Q: How can an antibody grip a site that mixes greasy, aromatic side chains with charged and polar ones? The target is an SRPBCC domain-containing protein from Microbacteriaceae.

Target: MRLTFSASRTLPASAERVWQLLTEPEQFAVWFGTDQVAVPLDELEMDVRPGGKMRATMRLPGGGEIRWRGVYVEVRAPEFLSMGLSDQPDDDLGVPIEFSLDTVVGGTRLTIVQDRGGFSDEQVERTIAGYGSFLETMDRMLASG

Starting antibody Fv: VH: QVQLVQSGAEVKKPGSSVKVSCKASGGTSSILIASWVRQAPGQGLEWMGWINTVIDKTNYAQKFQGRVIITADESSNTAYMELNSLKSEDTAVYYCAKALVIAGFRPKSPALPAFDIWGQGTMVTVSS VL: DIVLTQTPLSLPVSLGDQASISCRSSQSLLDDDGNNDLHWYLQKPGQSPKLLIYKASNRFSGVPDRFSGSGSGTDFTLKISRVEAEDLGVYFCSQFSFSKPMTFGAGTKLELK

In silico complex, binder last:
Amino acid sequence: MRLTFSASRTLPASAERVWQLLTEPEQFAVWFGTDQVAVPLDELEMDVRPGGKMRATMRLPGGGEIRWRGVYVEVRAPEFLSMGLSDQPDDDLGVPIEFSLDTVVGGTRLTIVQDRGGFSDEQVERTIAGYGSFLETMDRMLASG
Amino acid sequence: QVQLVQSGAEVKKPGSSVKVSCKASGGTSSILIASWVRQAPGQGLEWMGWINTVIDKTNYAQKFQGRVIITADESSNTAYMELNSLKSEDTAVYYCAKALVIAGFRPKSPALPAFDIWGQGTMVTVSS
Amino acid sequence: DIVLTQTPLSLPVSLGDQASISCRSSQSLLDDDGNNDLHWYLQKPGQSPKLLIYKASNRFSGVPDRFSGSGSGTDFTLKISRVEAEDLGVYFCSQFSFSKPMTFGAGTKLELK
Repeated sequence: MRLTFSASRTLPASAERVWQLLTEPEQFAVWFGTDQVAVPLDELEMDVRPGGKMRATMRLPGGGEIRWRGVYVEVRAPEFLSMGLSDQPDDDLGVPIEFSLDTVVGGTRLTIVQDRGGFSDEQVERTIAGYGSFLETMDRMLASG
Repeated sequence: QVQLVQSGAEVKKPGSSVKVSCKASGGTSSILIASWVRQAPGQGLEWMGWINTVIDKTNYAQKFQGRVIITADESSNTAYMELNSLKSEDTAVYYCAKALVIAGFRPKSPALPAFDIWGQGTMVTVSS
Repeated sequence: DIVLTQTPLSLPVSLGDQASISCRSSQSLLDDDGNNDLHWYLQKPGQSPKLLIYKASNRFSGVPDRFSGSGSGTDFTLKISRVEAEDLGVYFCSQFSFSKPMTFGAGTKLELK
């Protein structure tokens, strides 16, 4: 049995609108960068279909970069998306990260589930904090319209 | 550009409490992880505690356990620090600071700036 | 708690001098990902601290390249290759990770002779 961890937030929008945040490059770049790092659109590729590739660059304060690559595994609009994703150029993409969209009172609950994969408690906490930053940014994007 | 703006200076009597606010403005970034640090006149920096609103966790320096309460209000993008049972040695400038949070789906550790944005400070004077 | 010991506590300089400040940790600051959780701040008179260097050696946005950080484990150094008037103030090392209480060194006052 694989151990997993998750983060979730109820977002004030329909599942279809939240799906657009996850799958449209101009929307994705905003929450993936939050307001902390730049995610240039000319380096962002999102072929959102089973087997499609993803690439993104985060430009950090002080000039460093994080380069992401991924492969979409399951794409079931507007309810479920899974993808392998890594910021390491040589790593196996591993167990896909899962995004579930559930209609609830108040909007859509977005849940992100990830395989623990040998992470320490500290690494899990850091990853959950990062997902929280993404979810909060999505919430602000949706609240503004 | 995100700024942290703190509430104004306060003069307090021994035995009372103070609650300092810290509001993020000038950007879209929420205060997800906030730290409170104080500096007595002519002294160094002393960490009081932090709050992580994503996992609803607070962590207080042992020196302040039982006297400090750190909270946050996500709707107003404001963190608060309340210090109870004030004494003259609590006279200090109180700073809030926020951390940069970068998600790592599989962190082999992006280098993360630690507490890159600080408020302007709030002077709290405790005198009889 | 992790104790950070800075030396010297006062560092008088002339403009144009090279300056070096040491920070020693009571425990290793190397985290599970191989990063050193040691950071450097500058506090100018009447101002809040400003981040200079994070994770031992990374310059924060807008920090001039005359600042450099080095070290690993328990011993860390901040260097200023040529001191300018705007560099005067108090330098603090700090340790922070998501799992540990944050602590600070006592500070090093960089001041004119």

A: It must cover nonpolar surface without stranding polar groups. All structures and binding effects here are computed, not measured. H: and L: mark the antibody's heavy and light chains, each numbered sequentially; unprefixed residues belong to the target.

Q: What does H:L100D do in CDR-H3?

A: Predicted binding is weaker. Leucine rests against Q36 and P61, whereas aspartate yields no reliable pose, perhaps because a charge replaces nonpolar packing.

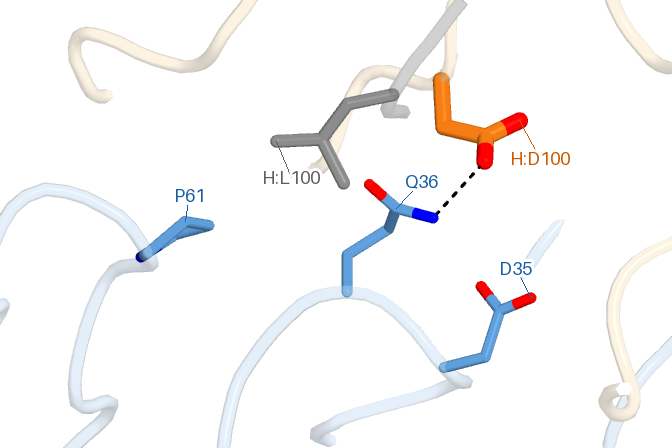
H:L100D near D35, Q36 and P61, with the old side chain gray, the new one orange and target residues blue. Only one of the repeated predictions is pictured each time, with dashes for its possible hydrogen bonds; only those that persist from model to model count as bonds in the text.

Q: And H:P107D, in the same loop?

A: It is inferior by the score. Proline lies against F119, and with aspartate the complex cannot be placed confidently. Losing both ring packing and backbone stiffness may be responsible.

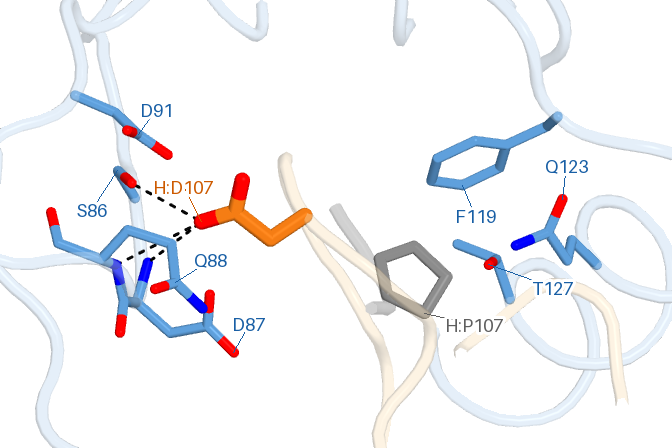
H:P107D with D87, D91, F119 and Q123.

Q: What about H:N52R in CDR-H2?

A: Predicted binding is stronger, and this becomes the working design. Asparagine only grazes A129, and arginine makes no lasting target contact, so the benefit looks indirect. L:D32 gains a backbone hydrogen bond to Q123 and L:F98 meets E125, while H:V54 and H:I55 leave I128.

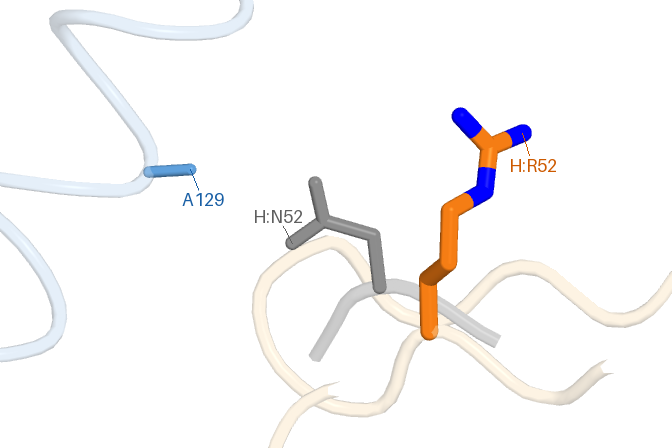
H:N52R beside A129.

Q: Suppose the round combines H:V54Y/L:D33E, in CDR-H2 and CDR-L1?

A: The pair is computed to be highly unfavorable. Valine packs against A129, while aspartate hydrogen-bonds to Q123 and forms a salt bridge with R126. No trustworthy pose remains. Tyrosine's bulk or glutamate's extra length could be at fault.

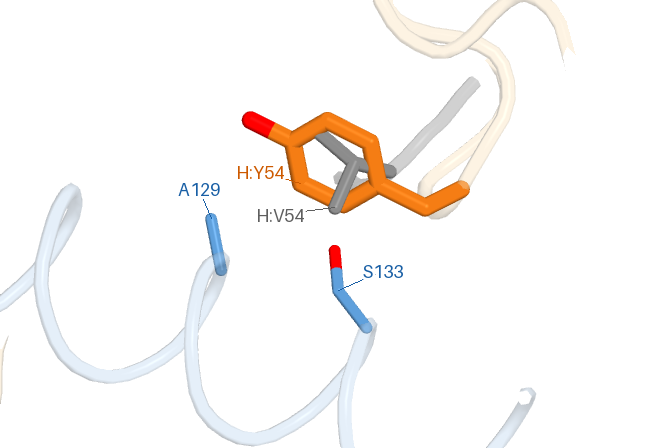
H:V54Y near A129 and S133, with the variant laid onto the earlier pose.

Q: How does H:G104N fare in CDR-H3?

A: It is superior by the score and is kept. Glycine merely brushes its surroundings, but asparagine hydrogen-bonds to R126 and makes a backbone hydrogen bond with Q114. Neighboring H:A103 gains packing against G130 and Y131. A small amide seems to anchor the loop.

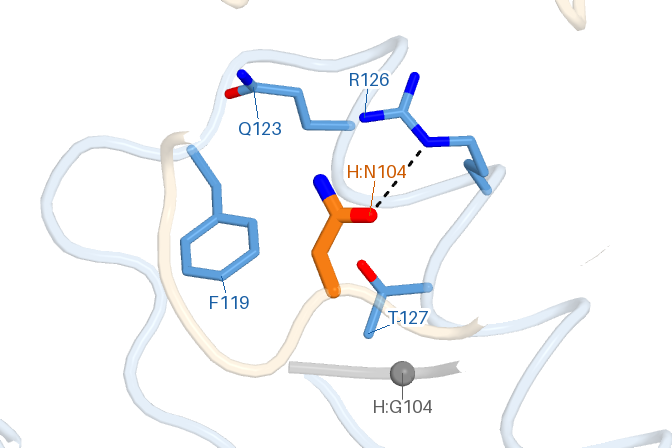
H:G104N among F119, Q123, R126 and T127, with the old binder laid onto the new pose.

Q: What comes of H:L32P/H:L100F, in CDR-H1 and CDR-H3?

A: This is expected to be a stronger binder, and both swaps join the working design. Proline keeps leucine's contact with Q36. Phenylalanine retains Q36 and P61 and also reaches V37, and H:S30 gains hydrogen bonds to D35 and Q36. Broader packing or a stiffer CDR-H1 could help; neither swap can be credited alone.

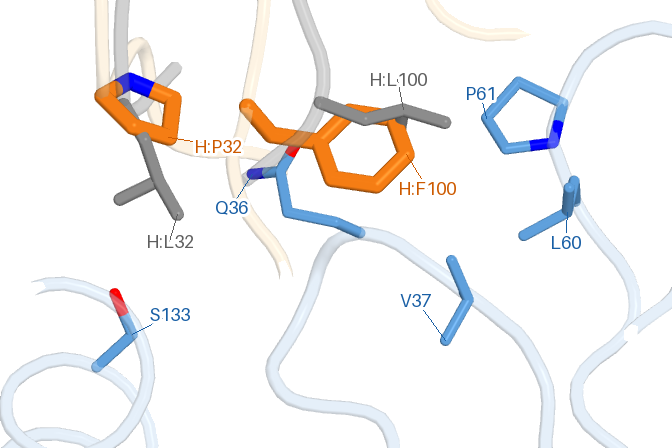
H:L32P/H:L100F with Q36, V37, L60 and P61.

Q: And H:I102L/L:F60D, in CDR-H3 and CDR-L2?

A: Predicted binding weakens. Both isoleucine and leucine only skim M58 and G130, while aspartate largely gives up phenylalanine's packing against G62. H:S30 and H:K98 also lose hydrogen bonds to Q36. The missing ring may matter, but the swaps are not separated.

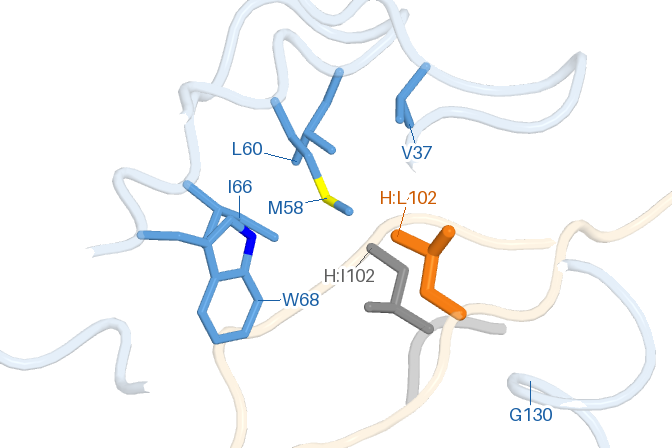
H:I102L with V37, M58, I66 and W68.

Q: What happens with H:F100N?

A: It is computed to be unfavorable. Asparagine keeps Q36 but loses V37 and P61. Taken with the aspartate result, this suggests the patch prefers a large nonpolar side chain.

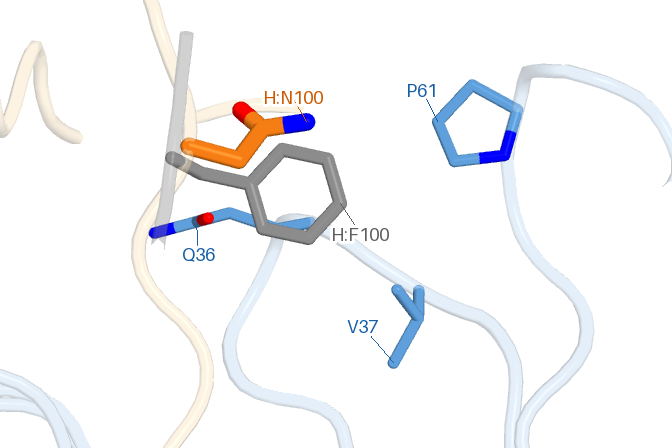
H:F100N with Q36, V37 and P61.

Q: How about H:I55W/H:N104T, in CDR-H2 and CDR-H3?

A: The variant is far inferior by the score. Isoleucine packs against E125, and asparagine contacts F119 and hydrogen-bonds with Q114, R126 and T127. The replacements give no dependable pose. Tryptophan may crowd the helix, or branched threonine may fit the loop poorly.

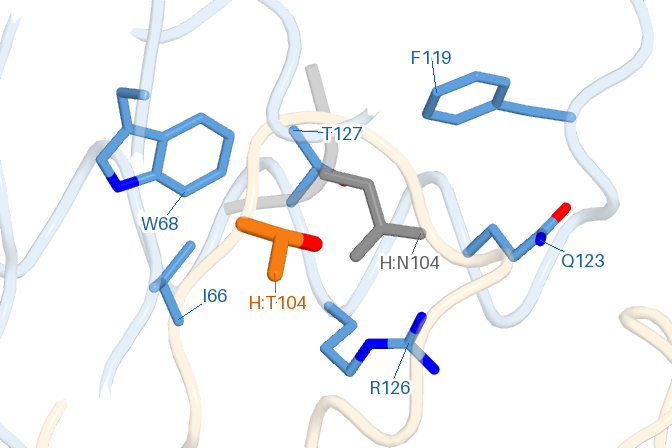
H:N104T near F119, R126 and T127, with the variant laid onto the earlier pose.

Q: Does H:A111G in CDR-H3 change anything?

A: Predicted binding is weaker, although neither residue holds a target contact. H:N104 loses its hydrogen bond to R126, and H:R106 leaves L93. Glycine's flexibility plausibly loosens the loop.

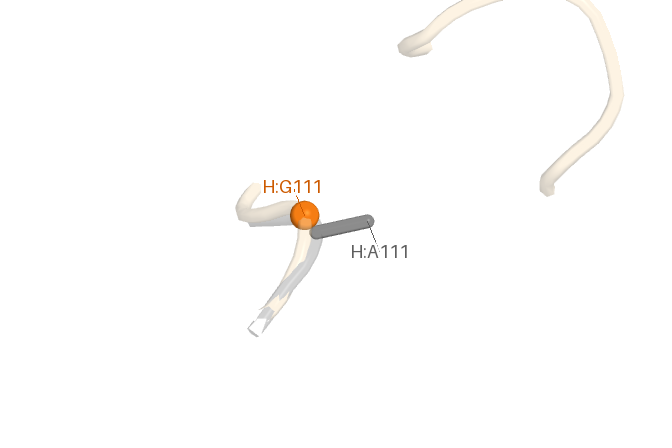
H:A111G, with no target residue close enough to draw.

Q: What if a CDR-H1 swap accompanies it, as H:T28I/H:A111G?

A: That is expected to be a much weaker binder. Isoleucine packs against D35, which threonine hardly reaches, and glycine still has no steady partner. The drop exceeds that for H:A111G alone, suggesting an added cost from isoleucine, possibly through covering a carboxylate with hydrocarbon.

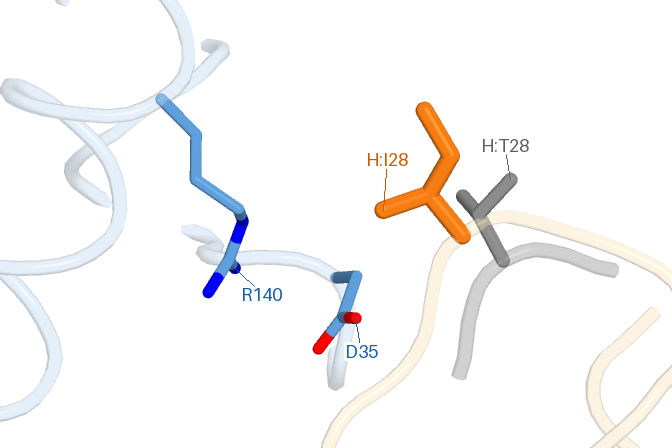
H:T28I near D35 and R140.

Q: What does H:P113D do in CDR-H3?

A: It is computed to be strongly unfavorable. Proline has no persistent target contact, and aspartate adds a salt bridge with R126, yet H:S30 and H:P32 lose their hold on Q36. Proline's support of the loop shape may be worth more than the ion pair.

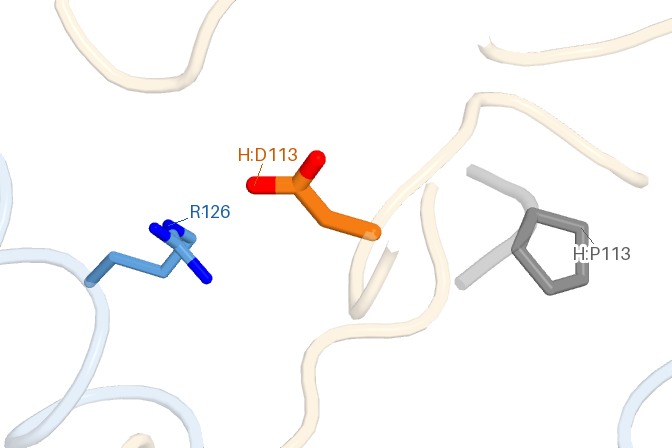
H:P113D beside R126, with the old binder laid onto the new pose.

Q: And H:F105L, also in CDR-H3?

A: Predicted binding is far weaker. Phenylalanine nestles among F32, W68, L85, I97, Y131 and F134. Leucine gains a backbone hydrogen bond to Q114 but loses L85, I97 and F134, so it probably underfills this pocket.

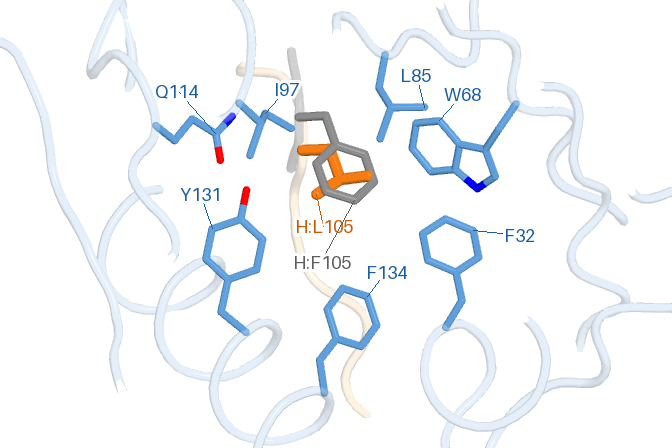
H:F105L among F32, W68, L85, I97, Y131 and F134.

Q: What about reverting with H:N104G?

A: It is markedly inferior by the score. Asparagine's bonds to Q114, R126 and T127 vanish, glycine only grazes T127 and Y131, and the pose shifts. This supports an anchoring role for asparagine.

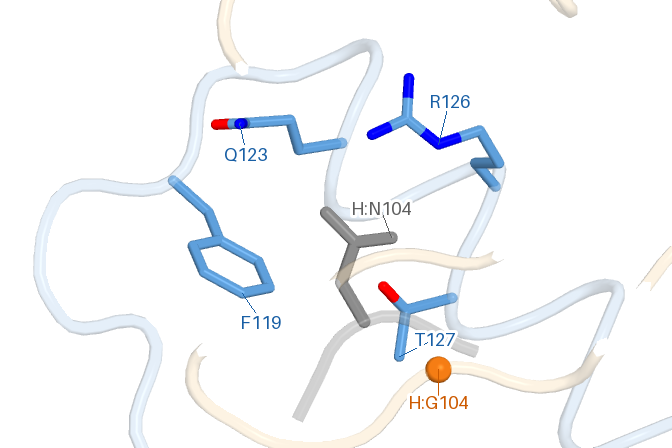
H:N104G with F119, Q123, R126 and T127.

Q: Which design is best overall?

A: The one carrying H:L32P/H:N52R/H:L100F/H:G104N. It is far superior to the start by the score, with a confidently modelled interface.

Its sequence: VH: QVQLVQSGAEVKKPGSSVKVSCKASGGTSSIPIASWVRQAPGQGLEWMGWIRTVIDKTNYAQKFQGRVIITADESSNTAYMELNSLKSEDTAVYYCAKAFVIANFRPKSPALPAFDIWGQGTMVTVSS VL: DIVLTQTPLSLPVSLGDQASISCRSSQSLLDDDGNNDLHWYLQKPGQSPKLLIYKASNRFSGVPDRFSGSGSGTDFTLKISRVEAEDLGVYFCSQFSFSKPMTFGAGTKLELK

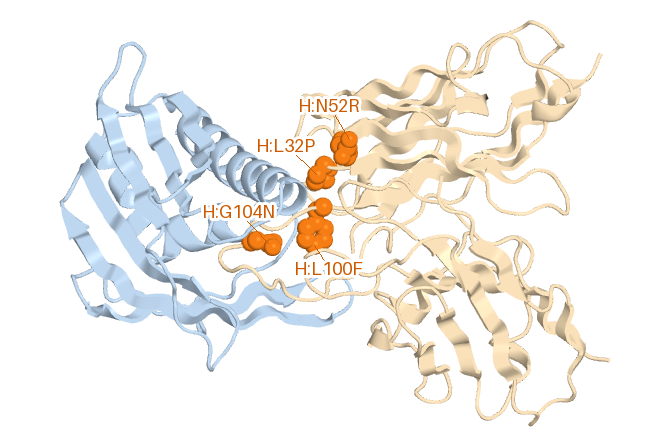
The final complex, with the target pale blue, the binder pale orange and side chains that differ from the start as orange spheres.

Q: What does this target want from a binder?

A: The predictions favor an interface centered on CDR-H3: an aromatic ring at H:F105 filling the hydrophobic pocket, a large nonpolar group at H:F100 against V37 and P61, and a small amide at H:N104 bonding with R126. They also favor keeping H:P107, H:A111 and H:P113, probably for loop shape, and H:R52, apparently for an indirect effect.

Around that core, the model pairs H:S30 with D35 and Q36, H:K57 with E125, H:R106 with D91 and D92, and L:D33 with R126, though none is tested alone.

The predictions disfavor polar replacements for H:F100, shrinking H:F105, glycine in place of H:N104 or H:A111, and trading the CDR-H3 prolines H:P107 or H:P113 for aspartate, even when a salt bridge results.